Side-chain recognition between a nanobody and YedF

The target is YedF, a putative sulfur carrier protein from bacteria.

Target sequence: MSQNIVPDFRLDMVGEPCPYPAVATLEAMPQLKKGQILEVVSDCPQSINNIPLDAQNHGYTVLDIQQDGPTIRYLIQR

Starting nanobody, numbered sequentially along the chain: QVQLVESGGGLVQAGGSLRLSCAASGSISSSKAEGWYRQAPGKERELVAAIYEAKIKLYADSVKGRFTISRDNAKNTVYLQMNSLKPEDTAVYYCNFRDLWDEFSLGLEIDYWGKGTPVTVSS

Backbone model:
Amino acid sequence: MSQNIVPDFRLDMVGEPCPYPAVATLEAMPQLKKGQILEVVSDCPQSINNIPLDAQNHGYTVLDIQQDGPTIRYLIQR
Amino acid sequence: QVQLVESGGGLVQAGGSLRLSCAASGSISSSKAEGWYRQAPGKERELVAAIYEAKIKLYADSVKGRFTISRDNAKNTVYLQMNSLKPEDTAVYYCNFRDLWDEFSLGLEIDYWGKGTPVTVSS
Repeated sequence: MSQNIVPDFRLDMVGEPCPYPAVATLEAMPQLKKGQILEVVSDCPQSINNIPLDAQNHGYTVLDIQQDGPTIRYLIQR
Repeated sequence: QVQLVESGGGLVQAGGSLRLSCAASGSISSSKAEGWYRQAPGKERELVAAIYEAKIKLYADSVKGRFTISRDNAKNTVYLQMNSLKPEDTAVYYCNFRDLWDEFSLGLEIDYWGKGTPVTVSS
């Protein structure tokens, strides 16, 4: 359950097909300052695999993943 | 080769609106991401908004719902519509164009920055 974390940036990818939510996340994360948090919202089913893996491979921290039906919300810290 | 010219800044009362423009001149052939940053006196430059593939929009939480980024591909121009302005939005605003290389080719990026346009929001 999320800890009521307020992100610094929000990226709404609802309606975007895979793999665009993951691609957009990788484009956005370097633009954040160290320690800042990005919220990504996606309804692309494969994003549950792609986004956390991409974040880990780039040294980012996945703080939260919440699924509400087809919609998945990620909180990722730089 | 590429020159970015920002315009639309100035002095505005709190609650007011401004529209920033950033026109790219020269040979931009493959810009994939554009953005707006701001820097207030004594503070670090911070990302305000970005647009990817002329479609996907990223916003700082502090400006979400008030600012809108958009791009006119025919004019190679990116815009920042700023509504409901607050004194804390006071800063020099810089535009950025990124000309991305193929992700398989070492990830080299070429960044272009404007000189900045000052925005002052008075209470």

All structures and binding outcomes here come from computed models of the complex, not from measurement.

The first variant combines Leu58→Gln in the nanobody's CDR2 loop with Leu100→Tyr in CDR3. Leu58 rests against the target's Phe9 and Ala28, while Leu100 only grazes its Glu27. Predicted binding is much weaker than for the starting design, and the complex cannot be modeled with confidence. A polar amide may suit the greasy Phe9 and Ala28 surface poorly, although either swap could be responsible.

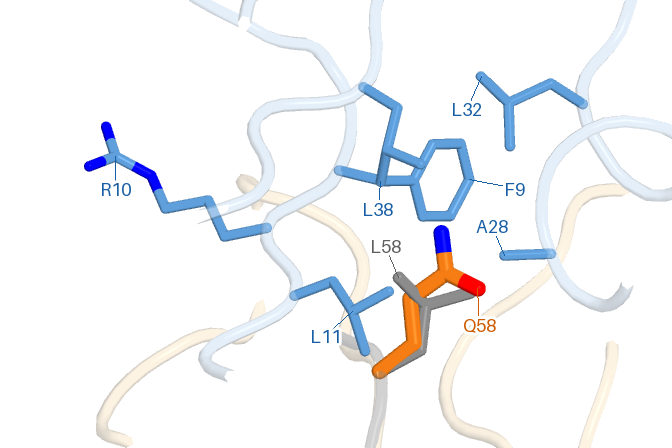
Leu58→Gln overlaid on the starting pose near target Phe9 and Ala28, with the old side chain gray, the new one orange and target residues blue. Only one of the repeated predictions is pictured each time, with dashes for its possible hydrogen bonds; a bond that most other predictions lack is treated as absent in the text.

The same two leucines are next replaced through Leu58→Phe and Leu100→Gln. This variant scores far below the starting design and has no reliable docking position. Phenylalanine preserves the hydrophobic character of position 58, so its bulk and shape may be at fault, unless the loss comes from Gln100.

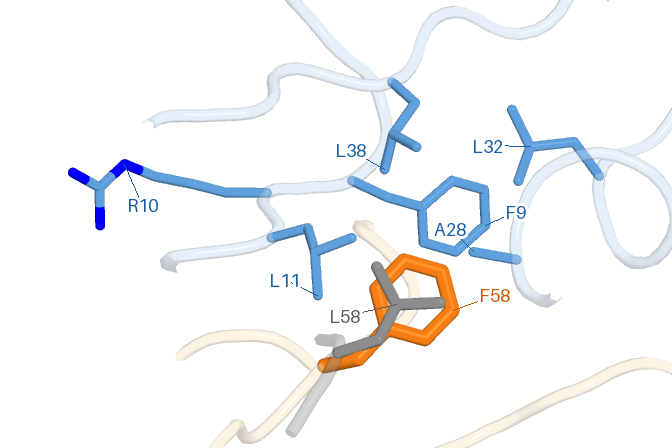
Leu58→Phe beside target Phe9 and Ala28.

Tyr52→His alters a CDR2 ring that lies against Glu27 and Ala28 on a target helix. The swap is predicted to be very damaging, leaving the binding geometry uncertain. The smaller, more polar imidazole probably covers this helical surface less well than a six-membered ring.

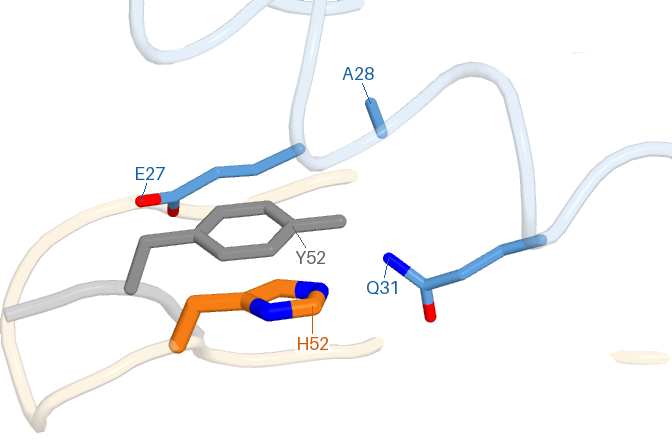
Tyr52→His near target Glu27, Ala28 and Gln31.

Tyr59→Ile in CDR2 comes together with Arg98→Leu in CDR3. Tyr59 forms a backbone-to-backbone hydrogen bond with Arg10 on a target strand, and Arg98 brushes the target's Gln31. The pair is predicted to impair binding severely, and no dependable pose emerges. Isoleucine can make the same backbone bond, so the cause may lie in losing the ring, the charge at 98, or both.

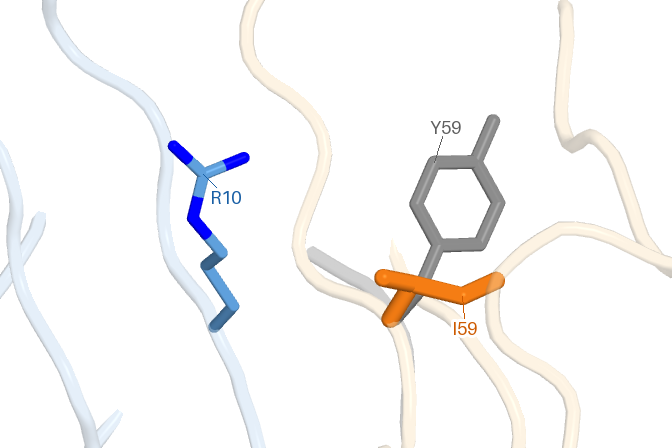
Tyr59→Ile beside target Arg10.

Lys57→Asn shortens and neutralizes a CDR2 side chain that makes only glancing contact with the target's Arg10, Leu11 and Asp12. The nanobody is predicted to bind much worse, and its placement becomes unclear. Such light contacts do not explain the loss, though attraction to Asp12 or an effect on loop shape could contribute.

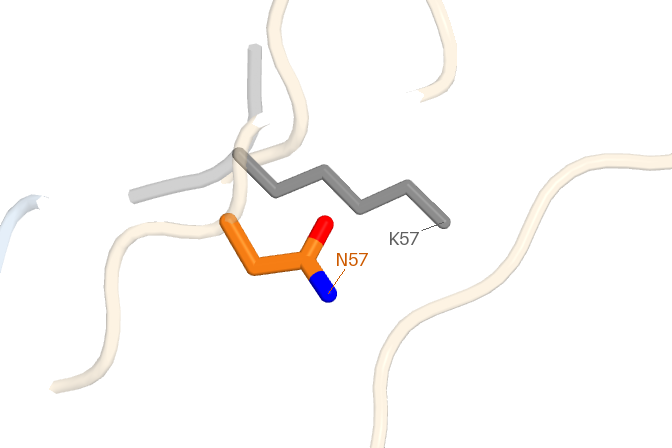
Lys57→Asn, with no target residue close enough to be drawn.

Arg98→Ser acts alone on the nanobody arginine at the fringe of the target's Gln31. It scores far below the starting design, without a trustworthy model of the complex. The arginine's length or positive charge seems to matter more than its faint contact suggests.

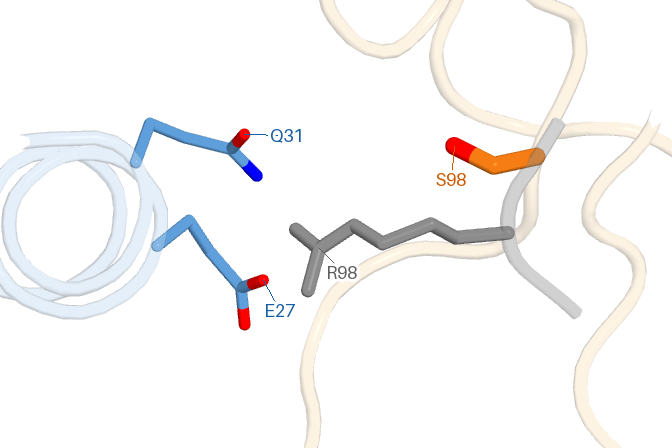
Arg98→Ser near target Glu27 and Gln31.

Another variant pairs Tyr59→Leu, at the backbone link to the target's Arg10, with Arg98→Tyr next to its Gln31. Predicted binding is much weaker, and the pose is unresolved. A large neutral residue at 98 does not make this combination work, but its effect cannot be separated from that of Leu59.

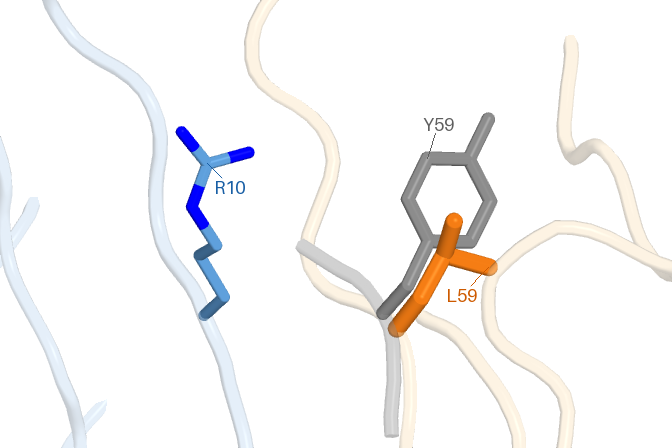
Tyr59→Leu beside target Arg10.

Leu58→Phe, facing the target's Phe9 and Ala28, now accompanies Leu100→Gly at the edge of its Glu27. The variant is predicted to bind far worse, with no well-defined docking. Two poor results with Phe58 cast suspicion on the ring, although both also remove Leu100.

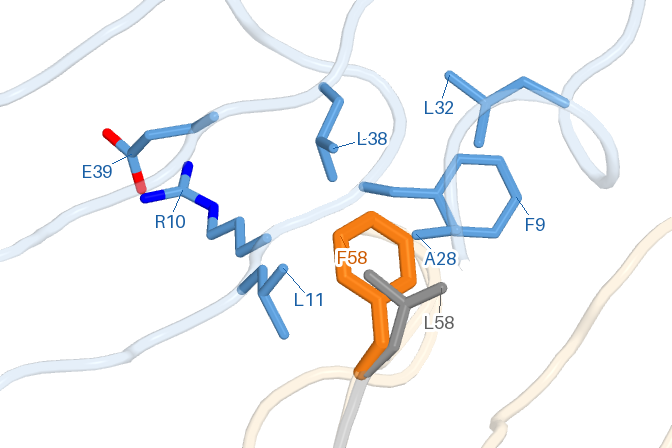
Leu58→Phe overlaid on the starting pose near target Phe9, Leu11 and Ala28.

Ala54→Arg puts a long, positive side chain at a CDR2 position with no persistent target contact. The swap is predicted to improve binding greatly, and it is carried forward in the best design so far. Arg54 makes no lasting contact either. Elsewhere, the nanobody's Tyr52 and Ile56 gain packing against target Leu11, and Ile56 also meets target Glu16, while the framework's Asp61 loses its salt bridge to target Arg10 and Lys64 its packing there. The benefit may be indirect, through a reseated loop or attraction to the target's nearby acidic residues.

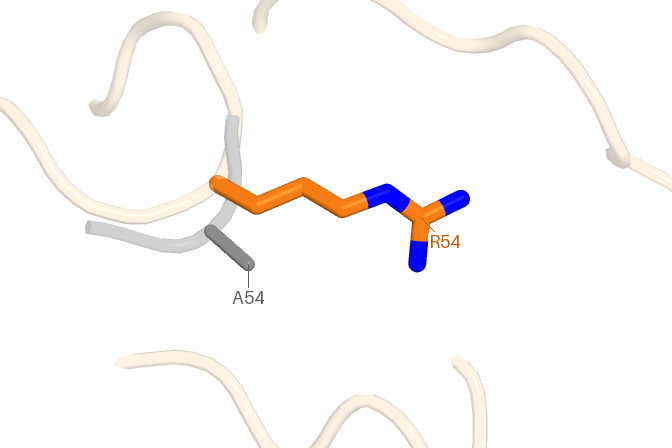
Ala54→Arg, with no target residue close enough to be drawn.

On this background, Tyr59→Phe removes just a hydroxyl from the residue whose backbone pairs with target Arg10. The variant scores far below the best design so far and yields no convincing pose. The backbone contact does not account for this; perhaps the hydroxyl helps support the nanobody's own structure.

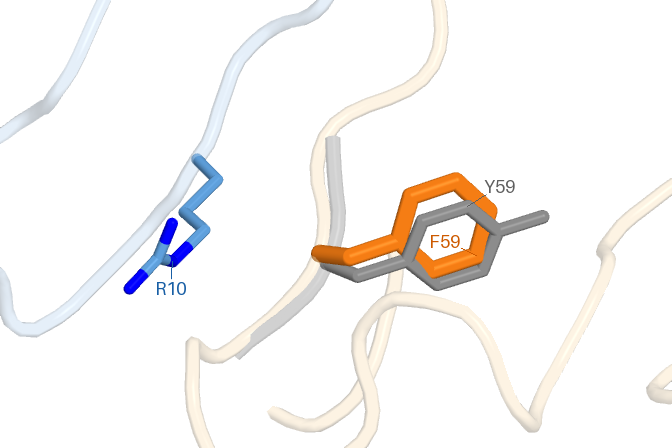
Tyr59→Phe beside target Arg10.

Tyr52→Ser is combined with Arg98→Asn. At this stage Tyr52 covers the target's Leu11, Glu27, Ala28 and Gln31 and hydrogen-bonds to Gln31, which Arg98 also leans on. Together the swaps are predicted to be highly damaging. Ser52 offers only a hydrogen bond to Glu27, and Asn98 scarcely reaches Gln31. The nanobody's Arg54 gains a salt bridge to Glu27 and Leu58 packs on Ala28 and Gln31, but Lys55 loses its salt bridge to target Glu16 and Ile56 leaves Leu11. The new contacts apparently cannot replace what the two larger side chains supplied.

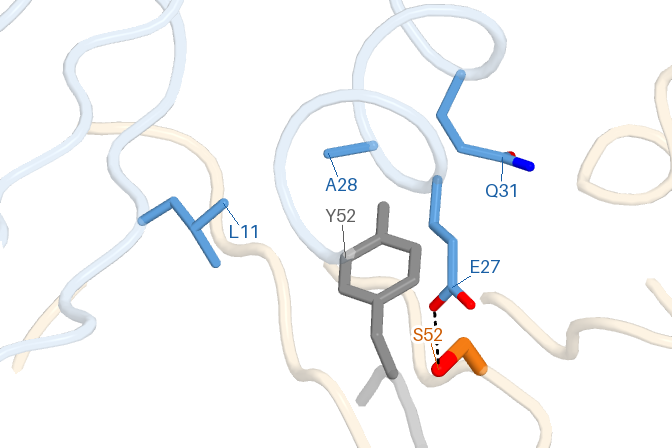
Tyr52→Ser near target Leu11, Glu27, Ala28 and Gln31.

Leu58→Phe and Tyr59→Leu change neighbors that respectively touch the target's Phe9 and bond to its Arg10 backbone. Predicted binding is far weaker than for the best design so far, and the model settles on no clear arrangement. Leu100 is intact here, so its removal cannot explain every poor result involving Phe58.

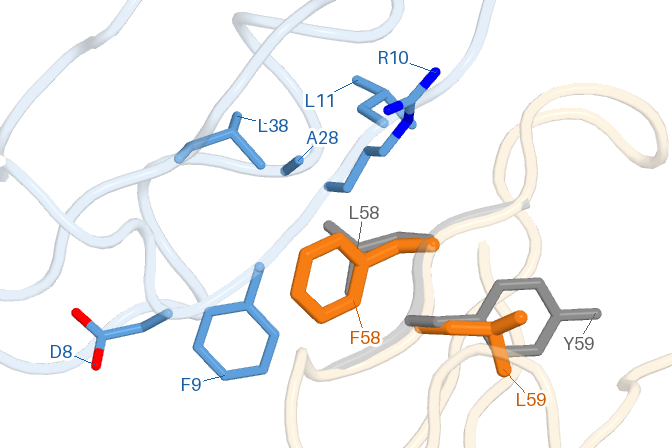
Leu58→Phe and Tyr59→Leu overlaid on the earlier pose near target Phe9, Arg10 and Ala28.

Tyr52→Phe and Ile56→Ala trim two CDR2 side chains. The tyrosine hydrogen-bonds to target Gln31 and spans Leu11, Glu27 and Ala28, while the isoleucine contacts target Leu11, Met13, Glu16 and Ala24. This variant is predicted to bind better and becomes the best design so far, with both swaps retained. Phe52 still lies on Glu27, Ala28 and Gln31, and Ala56 touches only Met13. The nanobody's Arg54 now meets target Tyr20 and Leu58 adds Ala28 and Gln31, although Lys55 loses its salt bridge to Glu16. Less bulk may let the loop settle more closely on the helix, but neither swap can be credited alone.

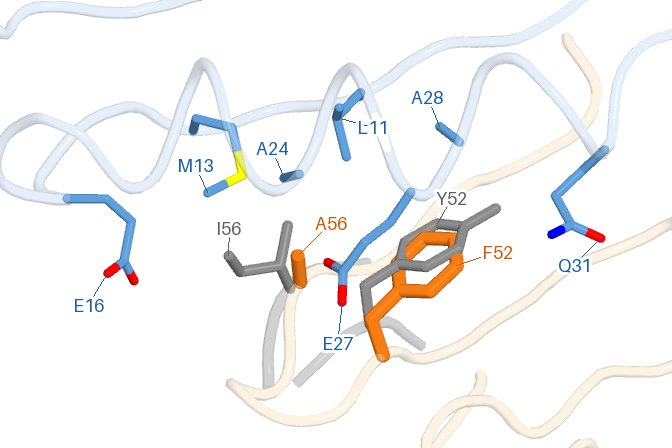
Tyr52→Phe and Ile56→Ala near target Met13, Glu27, Ala28 and Gln31.

Leu58→Gln is then paired with Tyr59→Val. Leu58 now sits against the target's Phe9, Ala28 and Gln31, and Tyr59 keeps its backbone bond to Arg10. The variant scores far below the best design so far, with no credible pose. Burying a polar group at 58 and removing the adjacent ring are both plausible causes.

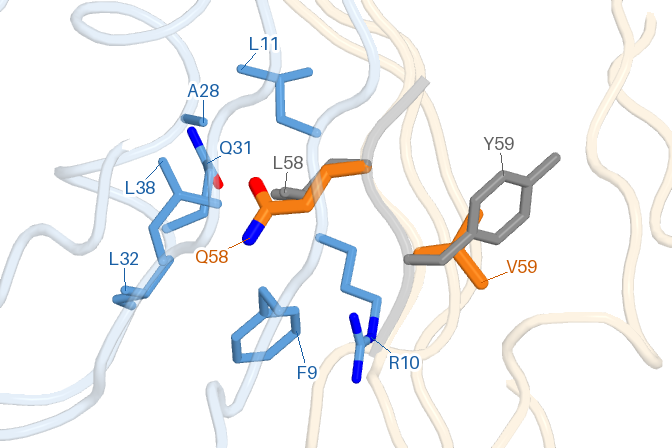
Leu58→Gln and Tyr59→Val overlaid on the earlier pose near target Phe9, Arg10, Ala28 and Gln31.

Arg54→Met replaces the side chain lying on target Tyr20, while Tyr59→Ile changes the backbone partner of target Arg10. The combination is predicted to impair binding, though less sharply than the earlier setbacks. Met54 contacts both Tyr20 and Val23 of the target, and Ile59 preserves the backbone bond. That bond therefore does not require tyrosine, and the added hydrophobic contact seems insufficient to offset losing the charge, the ring, or both.

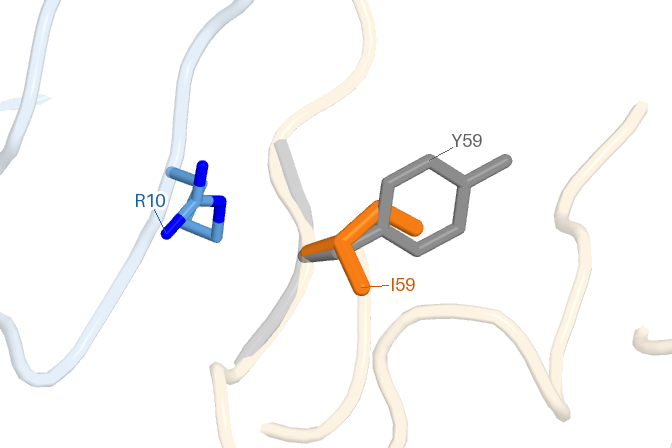
Tyr59→Ile beside target Arg10.

Leu58→Tyr with Tyr59→Val moves the aromatic ring one position earlier, replacing the leucine that meets target Phe9, Ala28 and Gln31 and the tyrosine paired with Arg10. Predicted binding is much weaker, and the nanobody's position is uncertain. Like phenylalanine, tyrosine may be too bulky at 58, although Val59 could also be to blame.

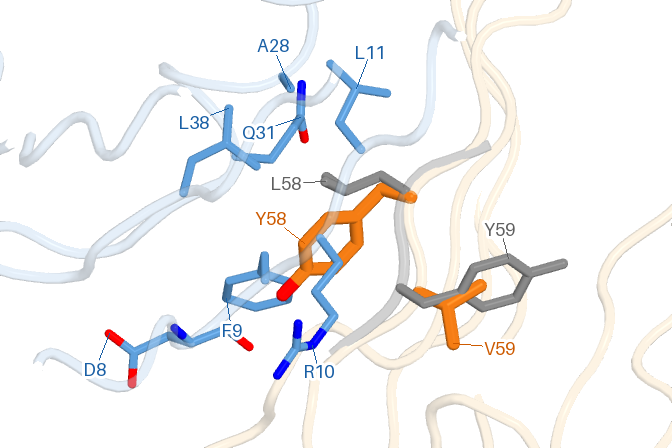
Leu58→Tyr and Tyr59→Val overlaid on the earlier pose near target Phe9, Arg10, Ala28 and Gln31.

Arg54→Tyr and Ala56→Glu alter the CDR2 residues touching the target's Tyr20 and Met13, respectively. The variant scores far below the best design so far. Tyr54 holds no consistent contact, whereas Glu56 lies against Met13 and Ala24. Removing a positive charge and adding a negative one probably suits this region poorly, since it combines hydrophobic side chains with the target's acidic Glu16 and Glu27.

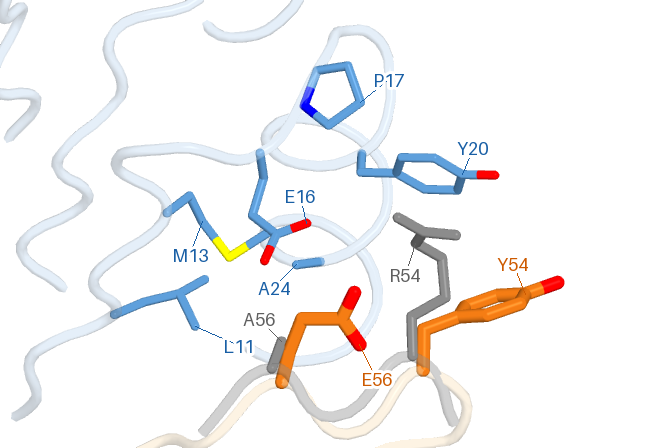
Arg54→Tyr and Ala56→Glu near target Met13, Glu16, Tyr20 and Ala24.

Lys55→Gly in CDR2 accompanies Arg98→Lys in CDR3. Lys55 no longer has a stable target contact, while Arg98 now hydrogen-bonds to target Gln31. The pair is predicted to be advantageous, and both swaps are kept. Gly55 makes no regular contact, Lys98 packs against Gln31, and the framework's Arg45 gains a backbone hydrogen bond to target Lys33. Glycine may ease the loop's turn while lysine preserves a long, positive side chain, but their contributions are not separated.

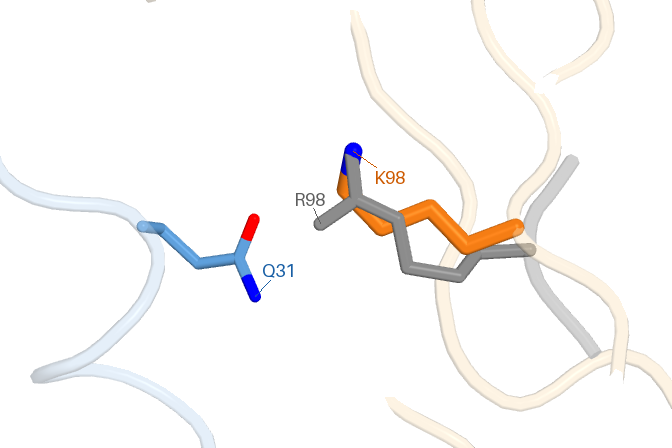
Arg98→Lys beside target Gln31.

This is the best design overall, carrying Tyr52→Phe, Ala54→Arg, Lys55→Gly, Ile56→Ala and Arg98→Lys. It scores far above the starting nanobody, and its interface is modeled with confidence.

Final sequence: QVQLVESGGGLVQAGGSLRLSCAASGSISSSKAEGWYRQAPGKERELVAAIFERGAKLYADSVKGRFTISRDNAKNTVYLQMNSLKPEDTAVYYCNFKDLWDEFSLGLEIDYWGKGTPVTVSS

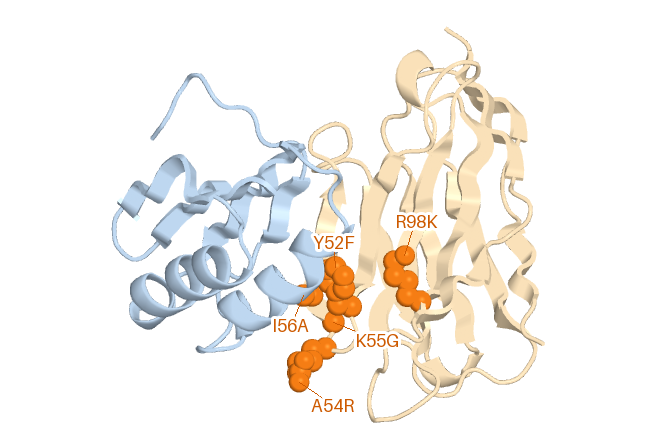
The final complex, with the target pale blue, the nanobody pale orange and side chains that differ from the start shown as orange spheres.

The predictions favor a binder that grips both a strand and a helix of YedF. Along the strand, the nanobody's Tyr59 and Asp61 pair their backbones with target Arg10 and Asp8, and Asp61 again forms a salt bridge with Arg10. The nanobody's Leu47, Leu58 and Ala60 gather around target Phe9, with Leu58 also reaching Ala28 and Gln31. At the margin, framework Glu44 and Arg45 engage target Lys33.

On the helical side, the favored side chains are a six-membered aromatic ring at binder position 52, over Glu27, Ala28 and Gln31, and arginine at 54, which in the final model lies on Tyr20 and forms a salt bridge with Glu27. A small nonpolar residue at 56 is enough to meet Met13, glycine is accommodated at 55, and a long, positive residue at 98 suits the spot beside Gln31.

The predictions argue against histidine at 52, asparagine at 57, serine at 98 and even phenylalanine at 59, each tested alone. With less certainty, because the swaps came in pairs, they also disfavor polar or aromatic replacements for Leu58, aliphatic residues at 59, replacing Leu100, neutralizing Arg54 and placing an acid at 56.